# Variants of a nanobody against an ASCH domain-containing protein

Target, an ASCH domain-containing protein: MIHEMHLYPEPFEKIKSGKKTIEIRLYDEKRQKVKVGDIIVFHKLPDNTETIKVEVLGLSIFKSFRDLFSNFDKSKFGHDRGLSIEKEIQMQRAYYSEEEEKKYGVVGIHIRLLNE

Starting nanobody (numbered sequentially, not by an antibody scheme): EVQLVESGGGVVQPGGSLRLSCAASGFAFEFVPMSWVRQAPGKGPEWVSYISSDGSTIRYADSVKGRFTISRDNSKNTLYLQMNSLRPEDTALYYCAKPSPNDNRNGQDLSSQGTLVTVSS

Backbone model:
């Protein structure tokens, strides 16, 4: 199955270069439809002029961003080694509230860039 | 609690300049990209400009290229929009926006009042 998603330039380029192999999302209704072996097409924001395709290798589902960040090396998310886990969580607050996190939980989507 | 507070709007003649500021709090401003959006009377929102978290990637709507400059000061949690050569069609309520959730078509609009820019002769 093919899913359409969007990324801002920094995470987009990190996936494209191989520096980021886990994408971070709420485990909302749309992400609950993602299965291992599916394809995700990421569109580069803000103007959607570029895309990359990835294969879903795995889904790591947790109740919180803290649990997700505690279970994988920061480099897998494309985060600098100097970032504290508290800063990693605060970065997610720009996108997601604590209420949404509690309602849906979180997912680390393990991805592999497809060459095209 | 996430807050975005815009300032610097006003009434100017065509060809004039204004500098807008957006004070941010309640999130890690230095790690997220930011945008300016405007809404003219009777119209829907229009994306104006984008700046990445470290300032290395900047984009503008065609209607403002060459006239507007986006910048940020991460030490002050502040986003700026320098608007030069203003035109009547730039008249709008301007507000800053933090990232919406990726692939949410509705976007995440933060409640803010914005700052009004009126360009009239």
């Amino acid at each position: 199955m093919i899913h359409e998603m969007h990324l801002y330039p920094e995470p987009f380029e990190k996936i494209k270069s191989g520096k980021k192999t886990i994408e971070i999302r709420l485990y909302d209704e749309k992400r609950q439809k993602v299965k291992v072996g599916d394809i995700i097409v990421f569109h580069k924001l803000p103007d959607n002029t570029e895309t990359i395709k990835v294969e879903v290798l795995g889904l790591s589902i947790f109740k919180s961003f803290r649990d997700l960040f505690s279970n994988f090396d920061k480099s897998k998310f494309g985060h600098d080694r100097g970032l504290s886990i508290e800063k990693e969580i605060q970065m997610q607050r720009a996108y997601y509230s604590e209420e949404e996190e509690k309602k849906y939980g979180v997912v680390g989507i393990h991805i592999r860039l497809l060459n095209e | 609690e996430v807050q975005l507070v815009e300032s610097g709007g006003g009434v100017v003649q065509p060809g004039g300049s204004l500098r807008l500021s957006c004070a941010a709090s309640g999130f890690a401003f230095e790690f997220v990209p930011m945008s300016w959006v405007r809404q003219a009377p009777g119209k829907g929102p229009e994306w104006v400009s984008y700046i990445s978290s470290d300032g290395s990637t900047i984009r503008y709507a065609d209607s403002v290229k060459g006239r507007f400059t986006i910048s940020r000061d991460n030490s002050k949690n502040t986003l700026y929009l320098q608007m030069n050569s203003l035109r009547p069609e730039d008249t709008a309520l301007y507000y800053c926006a933090k990232p919406s959730p990726n692939d949410n078509r509705n976007g995440q609009d933060l409640s803010s009042q914005g700052t009004l820019v009126t360009v009239s002769s």

Every structure and outcome here comes from computational prediction, and none was measured in an experiment.

1. The first variant carried Gly26→Pro, replacing a binder glycine that had no stable contact with the target. Predicted binding came out about equal to that of the starting design, which remained the incumbent, the best design so far. The variant could not be placed reliably on the target, so its contacts offered no explanation.

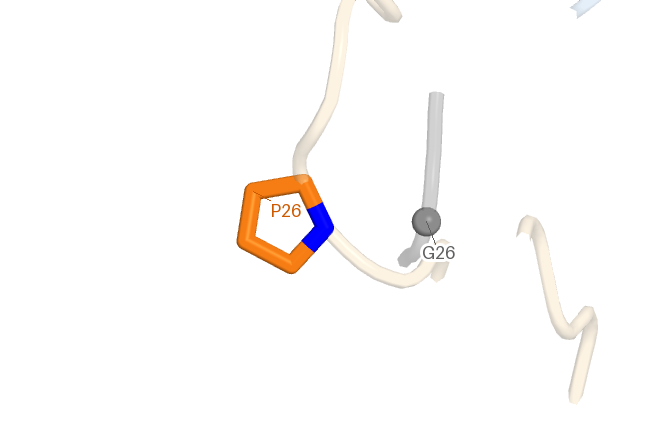
Gly26→Pro, with the variant laid onto the earlier pose, the old residue gray and the new orange; target residues, blue in close-ups, are too distant to be drawn here. Only one of the repeated predictions is pictured each time, with dashes for its possible hydrogen bonds; the text counts only contacts that most of the models share.

2. Asp54→Arg and Asn106→Leu were made together. Asp54 had sat near the target's Glu10, another negative charge, while Asn106 had no lasting partner. For predicted binding, the pair was beneficial, and both substitutions entered the incumbent. Leu106 rested against target Pro46, and Arg54 made no consistent contact. Relief of charge repulsion, the added hydrophobic contact or both may have been responsible.

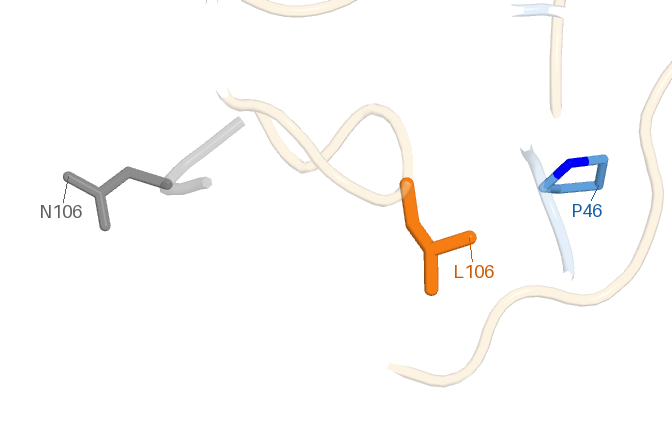
Asn106→Leu beside target Pro46, with the old binder laid onto the new pose.

3. Arg105→Lys exchanged one positive side chain for another, where the arginine had only grazed the target's His6, Leu45 and Pro46. The lysine form was predicted to perform on a par with the incumbent and was not kept. Lys105 brushed target Leu45, while the binder's Arg59 lost both its packing against target Pro46 and its proximity to the like-charged target Lys44. Position 105 seemed too peripheral for so conservative an exchange to matter.

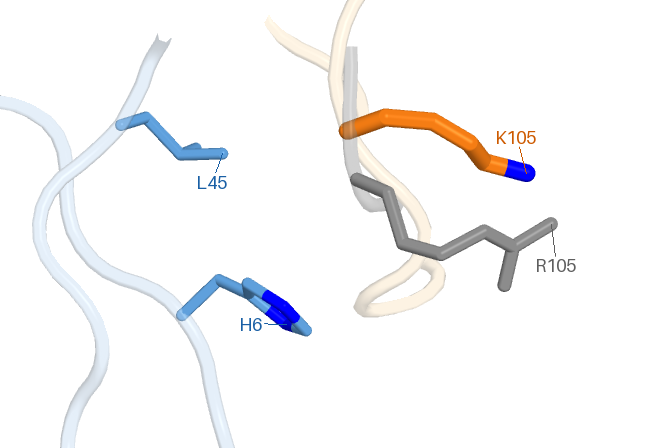
Arg105→Lys with target His6 and Leu45.

4. Phe31→Glu was combined with Pro101→Ala. Phe31 had packed against the target's Leu83, Lys87 and Met91, and Pro101 had lightly touched its Tyr95 and Tyr96. The prediction was that these substitutions would severely compromise binding, so the incumbent stood. No dependable binding arrangement emerged. Placing a carboxylate against a largely hydrophobic patch was a plausible cause, though the variant did not separate the two changes.

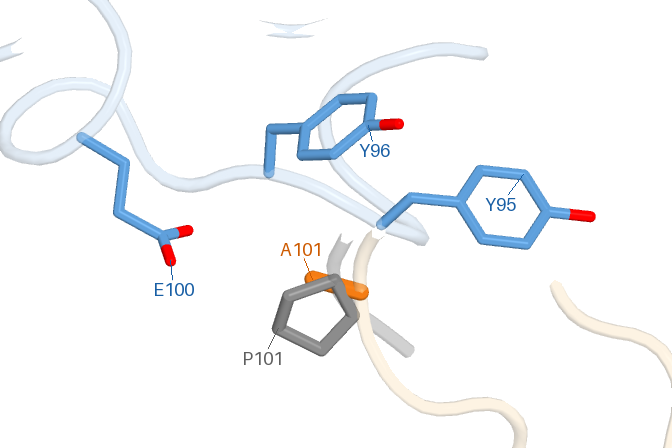
Pro101→Ala with target Tyr95, Tyr96 and Glu100.

5. Next came Pro101→Leu, replacing the proline that skimmed target Tyr95 and Tyr96. Predicted affinity improved greatly, and this variant became the incumbent. Leu101 packed against the target's His6, Tyr8, Arg25 and Tyr95, suggesting that the longer hydrophobic side chain filled space that proline had left open. Elsewhere, the binder's Phe27, Ala28 and Pro99 gained contacts with target Arg93, Met91 and Ala94, respectively. The added packing apparently outweighed the loss of a salt bridge between binder Asp103 and target Arg31.

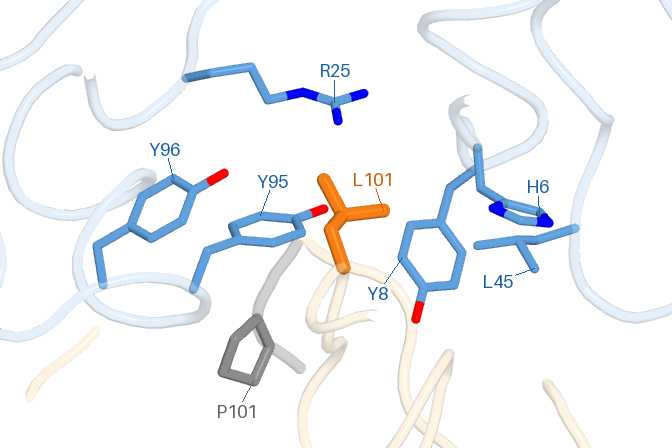
Pro101→Leu among target His6, Tyr8, Arg25 and Tyr95, with the old binder laid onto the new pose.

6. Ala28→Lys altered a residue that lay against Gln90 and Met91 in a target helix and shared a backbone hydrogen bond with Gln90. With lysine, computed binding came out far weaker than for the incumbent, and alanine stayed. Lys28 only grazed Gln90, and the binder shifted. Its Trp47 gained a contact with target Asp47, and its Tyr50 and Ser52 formed hydrogen bonds to target Glu10, but its Phe27 left target Arg93 and Ala94, and its Phe31 left target Leu83. So close an approach to the helix probably left little room for a long, charged side chain.

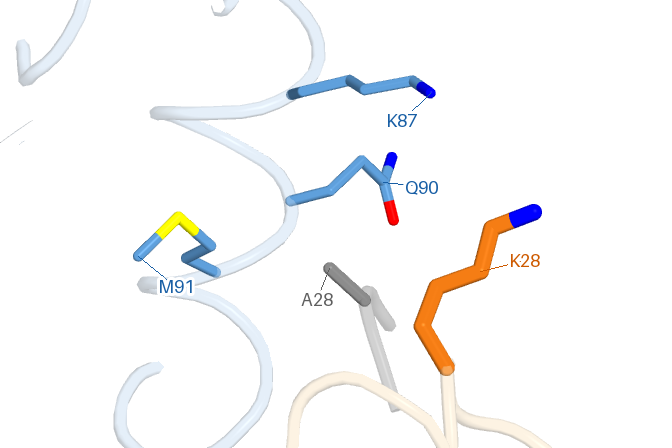
Ala28→Lys with target Lys87, Gln90 and Met91.

7. Lys98→Phe replaced a lysine that packed against target Ala94 and hydrogen-bonded to its backbone. As far as modelled binding went, the substitution was highly detrimental, and it was dropped. The variant had no trustworthy placement on the target. A lysine amine can donate hydrogen bonds to carbonyls exposed near the end of a helix, and phenylalanine's inability to do so may explain the loss, perhaps along with its bulk.

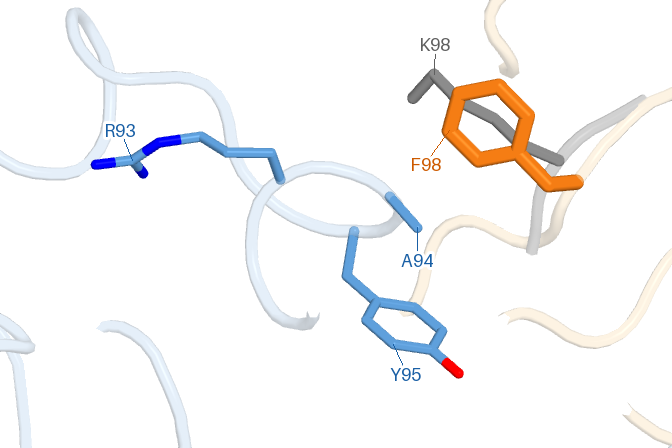
Lys98→Phe with target Arg93, Ala94 and Tyr95.

8. Phe27→Tyr was paired with Leu101→Val. Phe27 had contacted the target's Arg93 and Ala94, and Leu101 its His6, Tyr8, Arg25 and Tyr95. This form performed far worse than the incumbent in the prediction, and neither change was kept. Tyr27 retained the same partners, whereas Val101 touched target Arg25, Tyr95 and Tyr96 but no longer His6 or Tyr8. Valine's shorter reach was a likely contributor, although a cost from the new hydroxyl at position 27 could not be excluded.

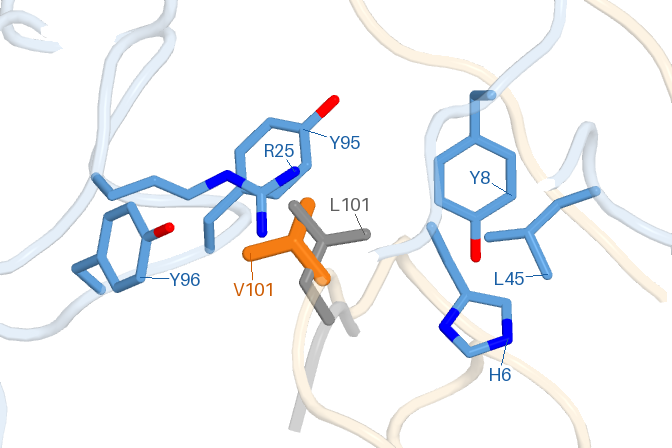
Leu101→Val with target His6, Tyr8, Arg25, Tyr95 and Tyr96.

9. Phe31→Lys removed the aromatic ring that lay against target Leu83, Lys87 and Met91. Binding was expected to be badly compromised by this substitution, so Phe31 remained. The modelled complex was too uncertain for its contacts to be read. Lysine probably gave up hydrophobic packing and may also have been repelled by target Lys87. Since the glutamate-bearing variant 4 had also fared poorly, loss of the ring was a simpler explanation than the sign of the charge.

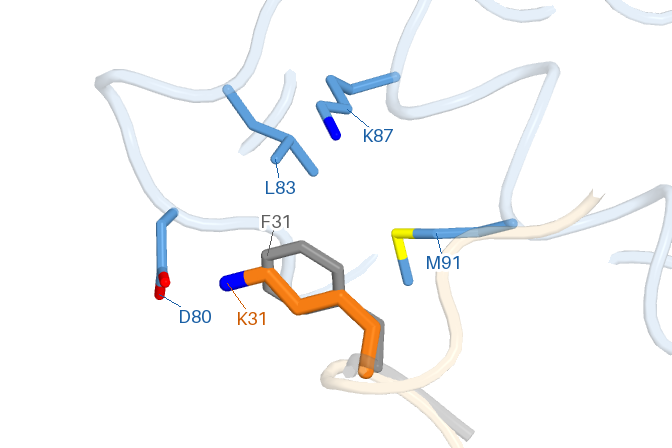
Phe31→Lys with target Asp80, Leu83, Lys87 and Met91.

10. This variant introduced Ser100→Thr and Leu101→Tyr. The backbone of Ser100 had hydrogen-bonded to target Tyr8, and Leu101 had sat among target His6, Tyr8, Arg25 and Tyr95. Computed affinity improved, and both substitutions passed into the incumbent. Thr100 preserved the backbone bond. Tyr101 kept leucine's partners, added target Leu7 and Leu45, and hydrogen-bonded to the backbone of Tyr8. A large ring with a polar tip appeared to suit this site, but this variant alone could not apportion the credit.

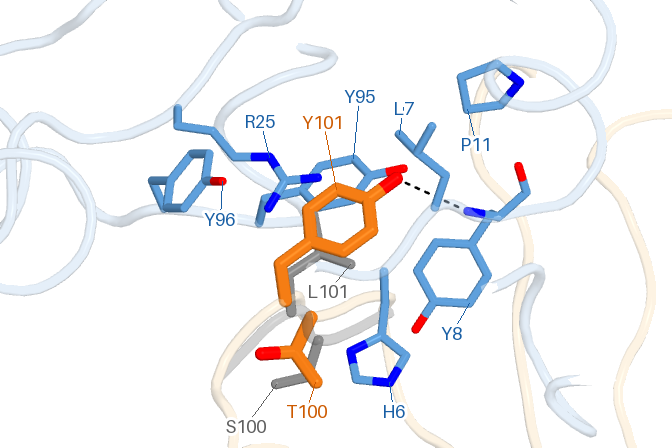
Ser100→Thr and Leu101→Tyr with target His6, Leu7, Tyr8, Arg25 and Tyr95.

11. Tyr101→Leu, with Thr100 retained, removed the tyrosine that touched target His6, Leu7, Tyr8, Arg25, Leu45 and Tyr95 and bonded to the Tyr8 backbone. With leucine back, predicted binding came out weaker than for the incumbent, which kept its place. Leu101 reached only Tyr8, Arg25 and Tyr95 and made no such hydrogen bond. This single reversal isolated a benefit of tyrosine, probably from its broader packing and polar anchor.

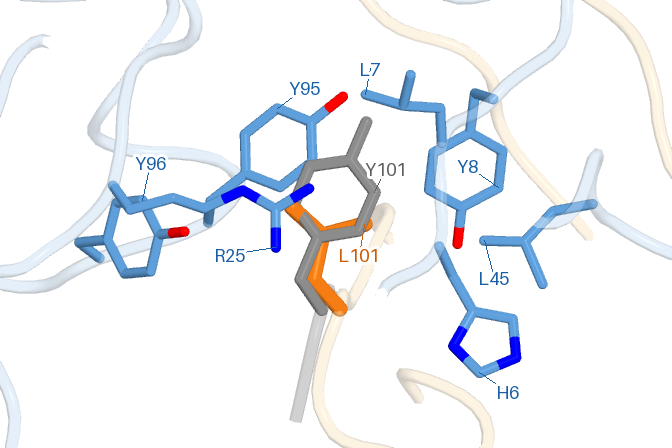
Tyr101→Leu with target His6, Leu7, Tyr8, Arg25, Leu45 and Tyr95.

12. Ser52→Gly accompanied Pro99→Ser. Ser52 had rested against the target's Glu10, and Pro99 against its Tyr8, Ala94 and Tyr95. In terms of predicted binding, the pair was strongly detrimental and was discarded. No credible docking arrangement was found. Both substitutions remove side-chain atoms and increase backbone freedom, so either could have cost packing or loosened a binding loop.

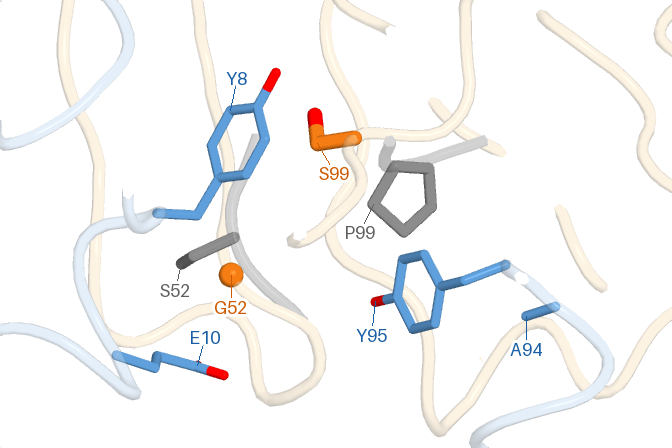
Ser52→Gly and Pro99→Ser with target Tyr8, Glu10, Ala94 and Tyr95.

13. Arg54→Asn came with Pro99→Val. Arg54 had only brushed target Glu10, while Pro99 had spanned target Tyr8, Ala94 and Tyr95. The resulting form was computed to perform far worse than the incumbent and was set aside. Its position on the target was uncertain. Loss of Pro99 was common to this variant and the previous one, suggesting that its rigid ring mattered, although it was never replaced alone.

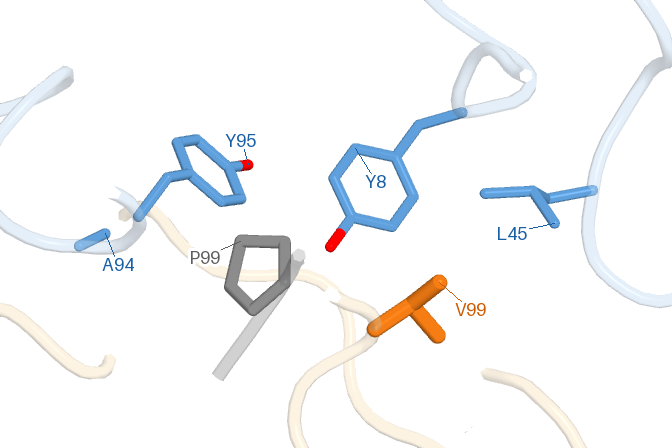
Pro99→Val with target Tyr8, Leu45, Ala94 and Tyr95.

14. Thr100→Val swapped a hydroxyl for a methyl group on the residue whose backbone bonded to target Tyr8. According to the prediction, this substitution would compromise binding, and threonine was retained. Val100 made the same backbone hydrogen bond, so the contacts did not explain the decline. The hydroxyl may have helped to shape the loop or interacted favorably with water.

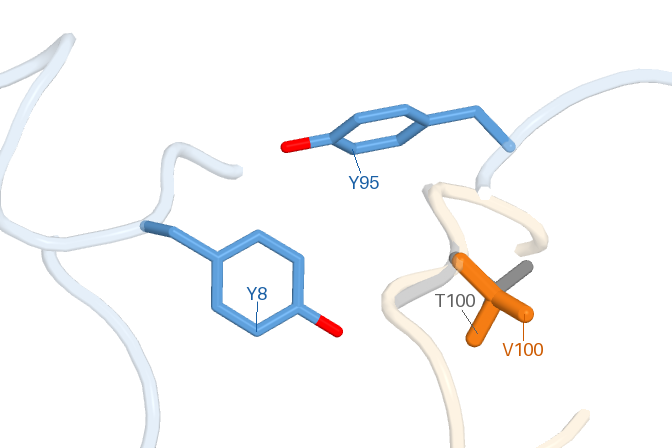
Thr100→Val with target Tyr8 and Tyr95.

15. Tyr101→Pro and Arg105→Glu followed. Tyr101 had occupied the site around target His6, Tyr8, Arg25 and Tyr95, whereas Arg105 had no persistent contact. Predicted affinity worsened sharply, leaving the incumbent unchanged. Pro101 made a backbone hydrogen bond to Arg25 but packed only against Tyr95, and Glu105 found no partner. The binder also lost the contact of its Phe27 with target Arg93 and the backbone bond of its Ala28 with target Gln90. Vacating the tyrosine's site was a likely cause, though the charge reversal could have contributed.

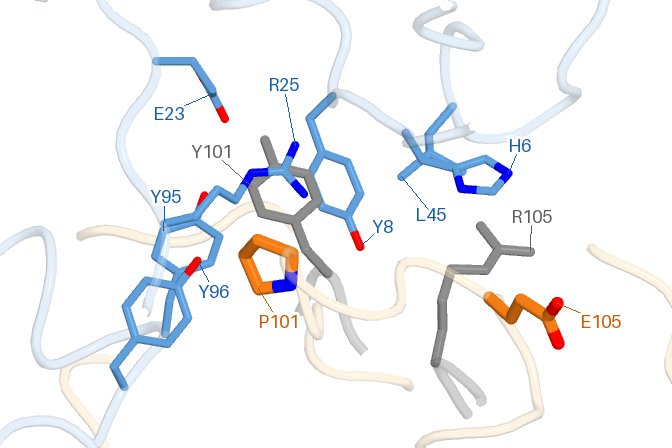
Tyr101→Pro and Arg105→Glu with target His6, Tyr8, Arg25, Leu45 and Tyr95.

16. Tyr101→Ala trimmed to a methyl group the side chain that bonded to target Tyr8 and packed among its neighbors. With alanine, modelled binding came out far weaker than for the incumbent, so tyrosine stayed. Ala101 touched only target Tyr96, and the binder moved: its Phe27 lost target Arg93, and its Ala28 lost target Met91 and the backbone bond to target Gln90. These distant effects suggested that Tyr101 helped to hold the whole binder in position.

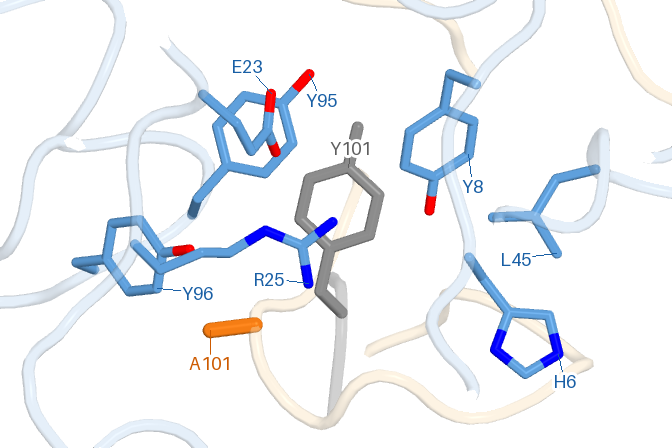
Tyr101→Ala with target His6, Tyr8, Arg25, Tyr95 and Tyr96.

17. Val32→Gly removed a branched side chain that had packed against target Ala94. For computed binding, the substitution was beneficial, and it joined the incumbent. Gly32 scarcely reached Ala94, but nearby contacts rearranged. Binder Ala28 transferred its backbone hydrogen bond and packing from target Gln90 to Arg93, binder Phe31 gained Gln90, and binder Phe27 gave up Arg93. Less bulk or greater backbone freedom may have let this loop settle more favorably along the target helix.

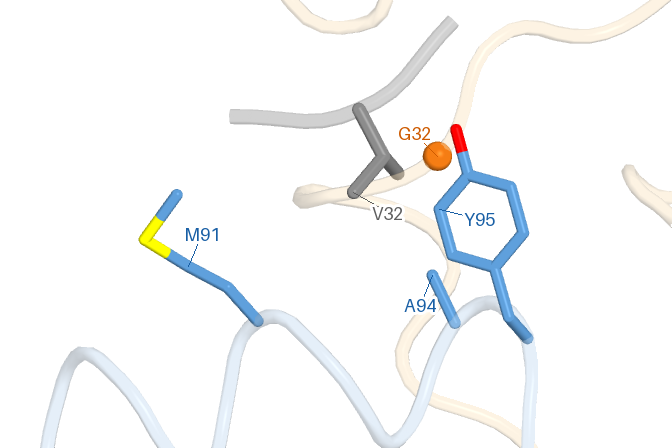
Val32→Gly with target Met91, Ala94 and Tyr95.

18. Thr100→Ser was combined with Tyr101→Pro. Both old residues had hydrogen-bonded to target Tyr8, and Tyr101 had packed against target His6, Leu7, Tyr8, Arg25 and Tyr95. This form was predicted to perform worse than the incumbent and was not adopted. Ser100 kept its backbone bond, but Pro101 contacted only target Tyr96. The binder's Lys98 lost its hydrogen bond to target Ala94, and its Pro99 stopped packing there. Binder Asp103 gained a backbone hydrogen bond to His6 and a salt bridge with target Arg31, apparently too little to compensate.

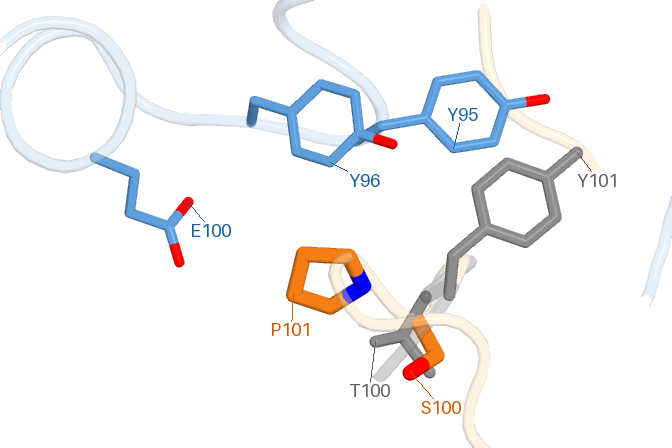
Thr100→Ser and Tyr101→Pro near target Tyr95, Tyr96 and Glu100, with the old binder laid onto the new pose.

19. Thr57→Ala and Tyr101→Phe each removed a hydroxyl. Thr57 had hydrogen-bonded to target Glu10, and Tyr101 to the backbone of target Tyr8 while filling the surrounding site. Binding was expected to suffer with this pair, and the incumbent held. Ala57 made no stable contact, and binder Tyr50 also lost its bond to Glu10. Phe101 still packed against target Tyr8, Arg25 and Tyr95, but lacked the hydrogen bond and the contacts with target His6 and Leu7. The missing polar interactions probably mattered, though the cost could not be divided between the sites.

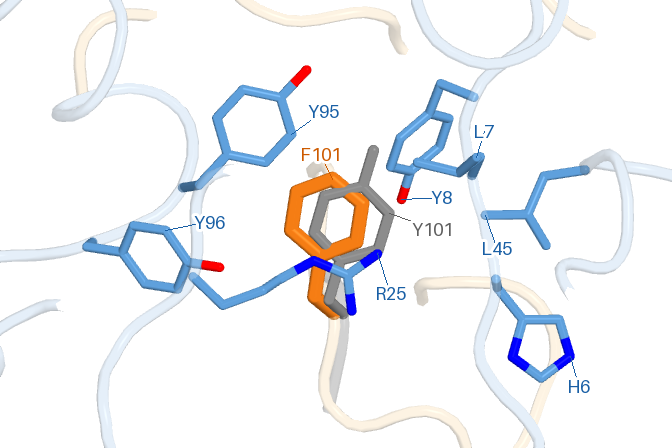
Tyr101→Phe with target His6, Leu7, Tyr8, Arg25 and Tyr95.

The best design overall was variant 17, which carried Val32→Gly, Asp54→Arg, Ser100→Thr, Pro101→Tyr and Asn106→Leu relative to the start. It was predicted to bind far better than the starting nanobody, and its interface was modelled with confidence.

Its sequence: EVQLVESGGGVVQPGGSLRLSCAASGFAFEFGPMSWVRQAPGKGPEWVSYISSRGSTIRYADSVKGRFTISRDNSKNTLYLQMNSLRPEDTALYYCAKPTYNDNRLGQDLSSQGTLVTVSS

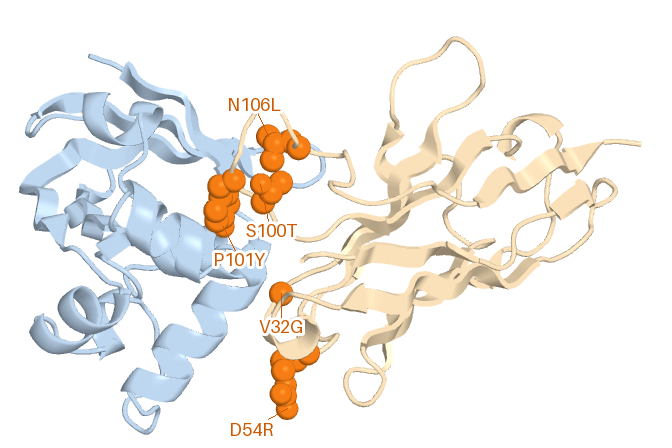
The whole final complex, with the target pale blue, the binder pale orange and the side chains that differ from the start shown as orange spheres.

Against this target, the predictions favored a binder that engaged both the site around His6, Tyr8 and Arg25 and the helix bearing Gln90 to Tyr95. At the first site, binder position 101 did best as tyrosine, which combined broad packing with a hydrogen bond to the target backbone. Leucine ranked below tyrosine but far above proline. Beside it, threonine was preferred to valine at 100, and Pro99 appeared worth keeping. Along the helix, the favored binder residues were a small Ala28, an aromatic Phe31, glycine at 32 and a hydrogen-bond-donating Lys98.

Other contacts in the best design had less direct support. The binder's Tyr50 and Thr57 hydrogen-bonded to target Glu10, with no acidic residue left at binder position 54. Its Arg59 and Asp103 formed salt bridges with target Asp47 and Lys30, respectively, and its Leu106 lay against target His6. The predictions argued against lysine at binder position 28, a charge in place of the ring at 31, phenylalanine at 98 and short side chains at 101.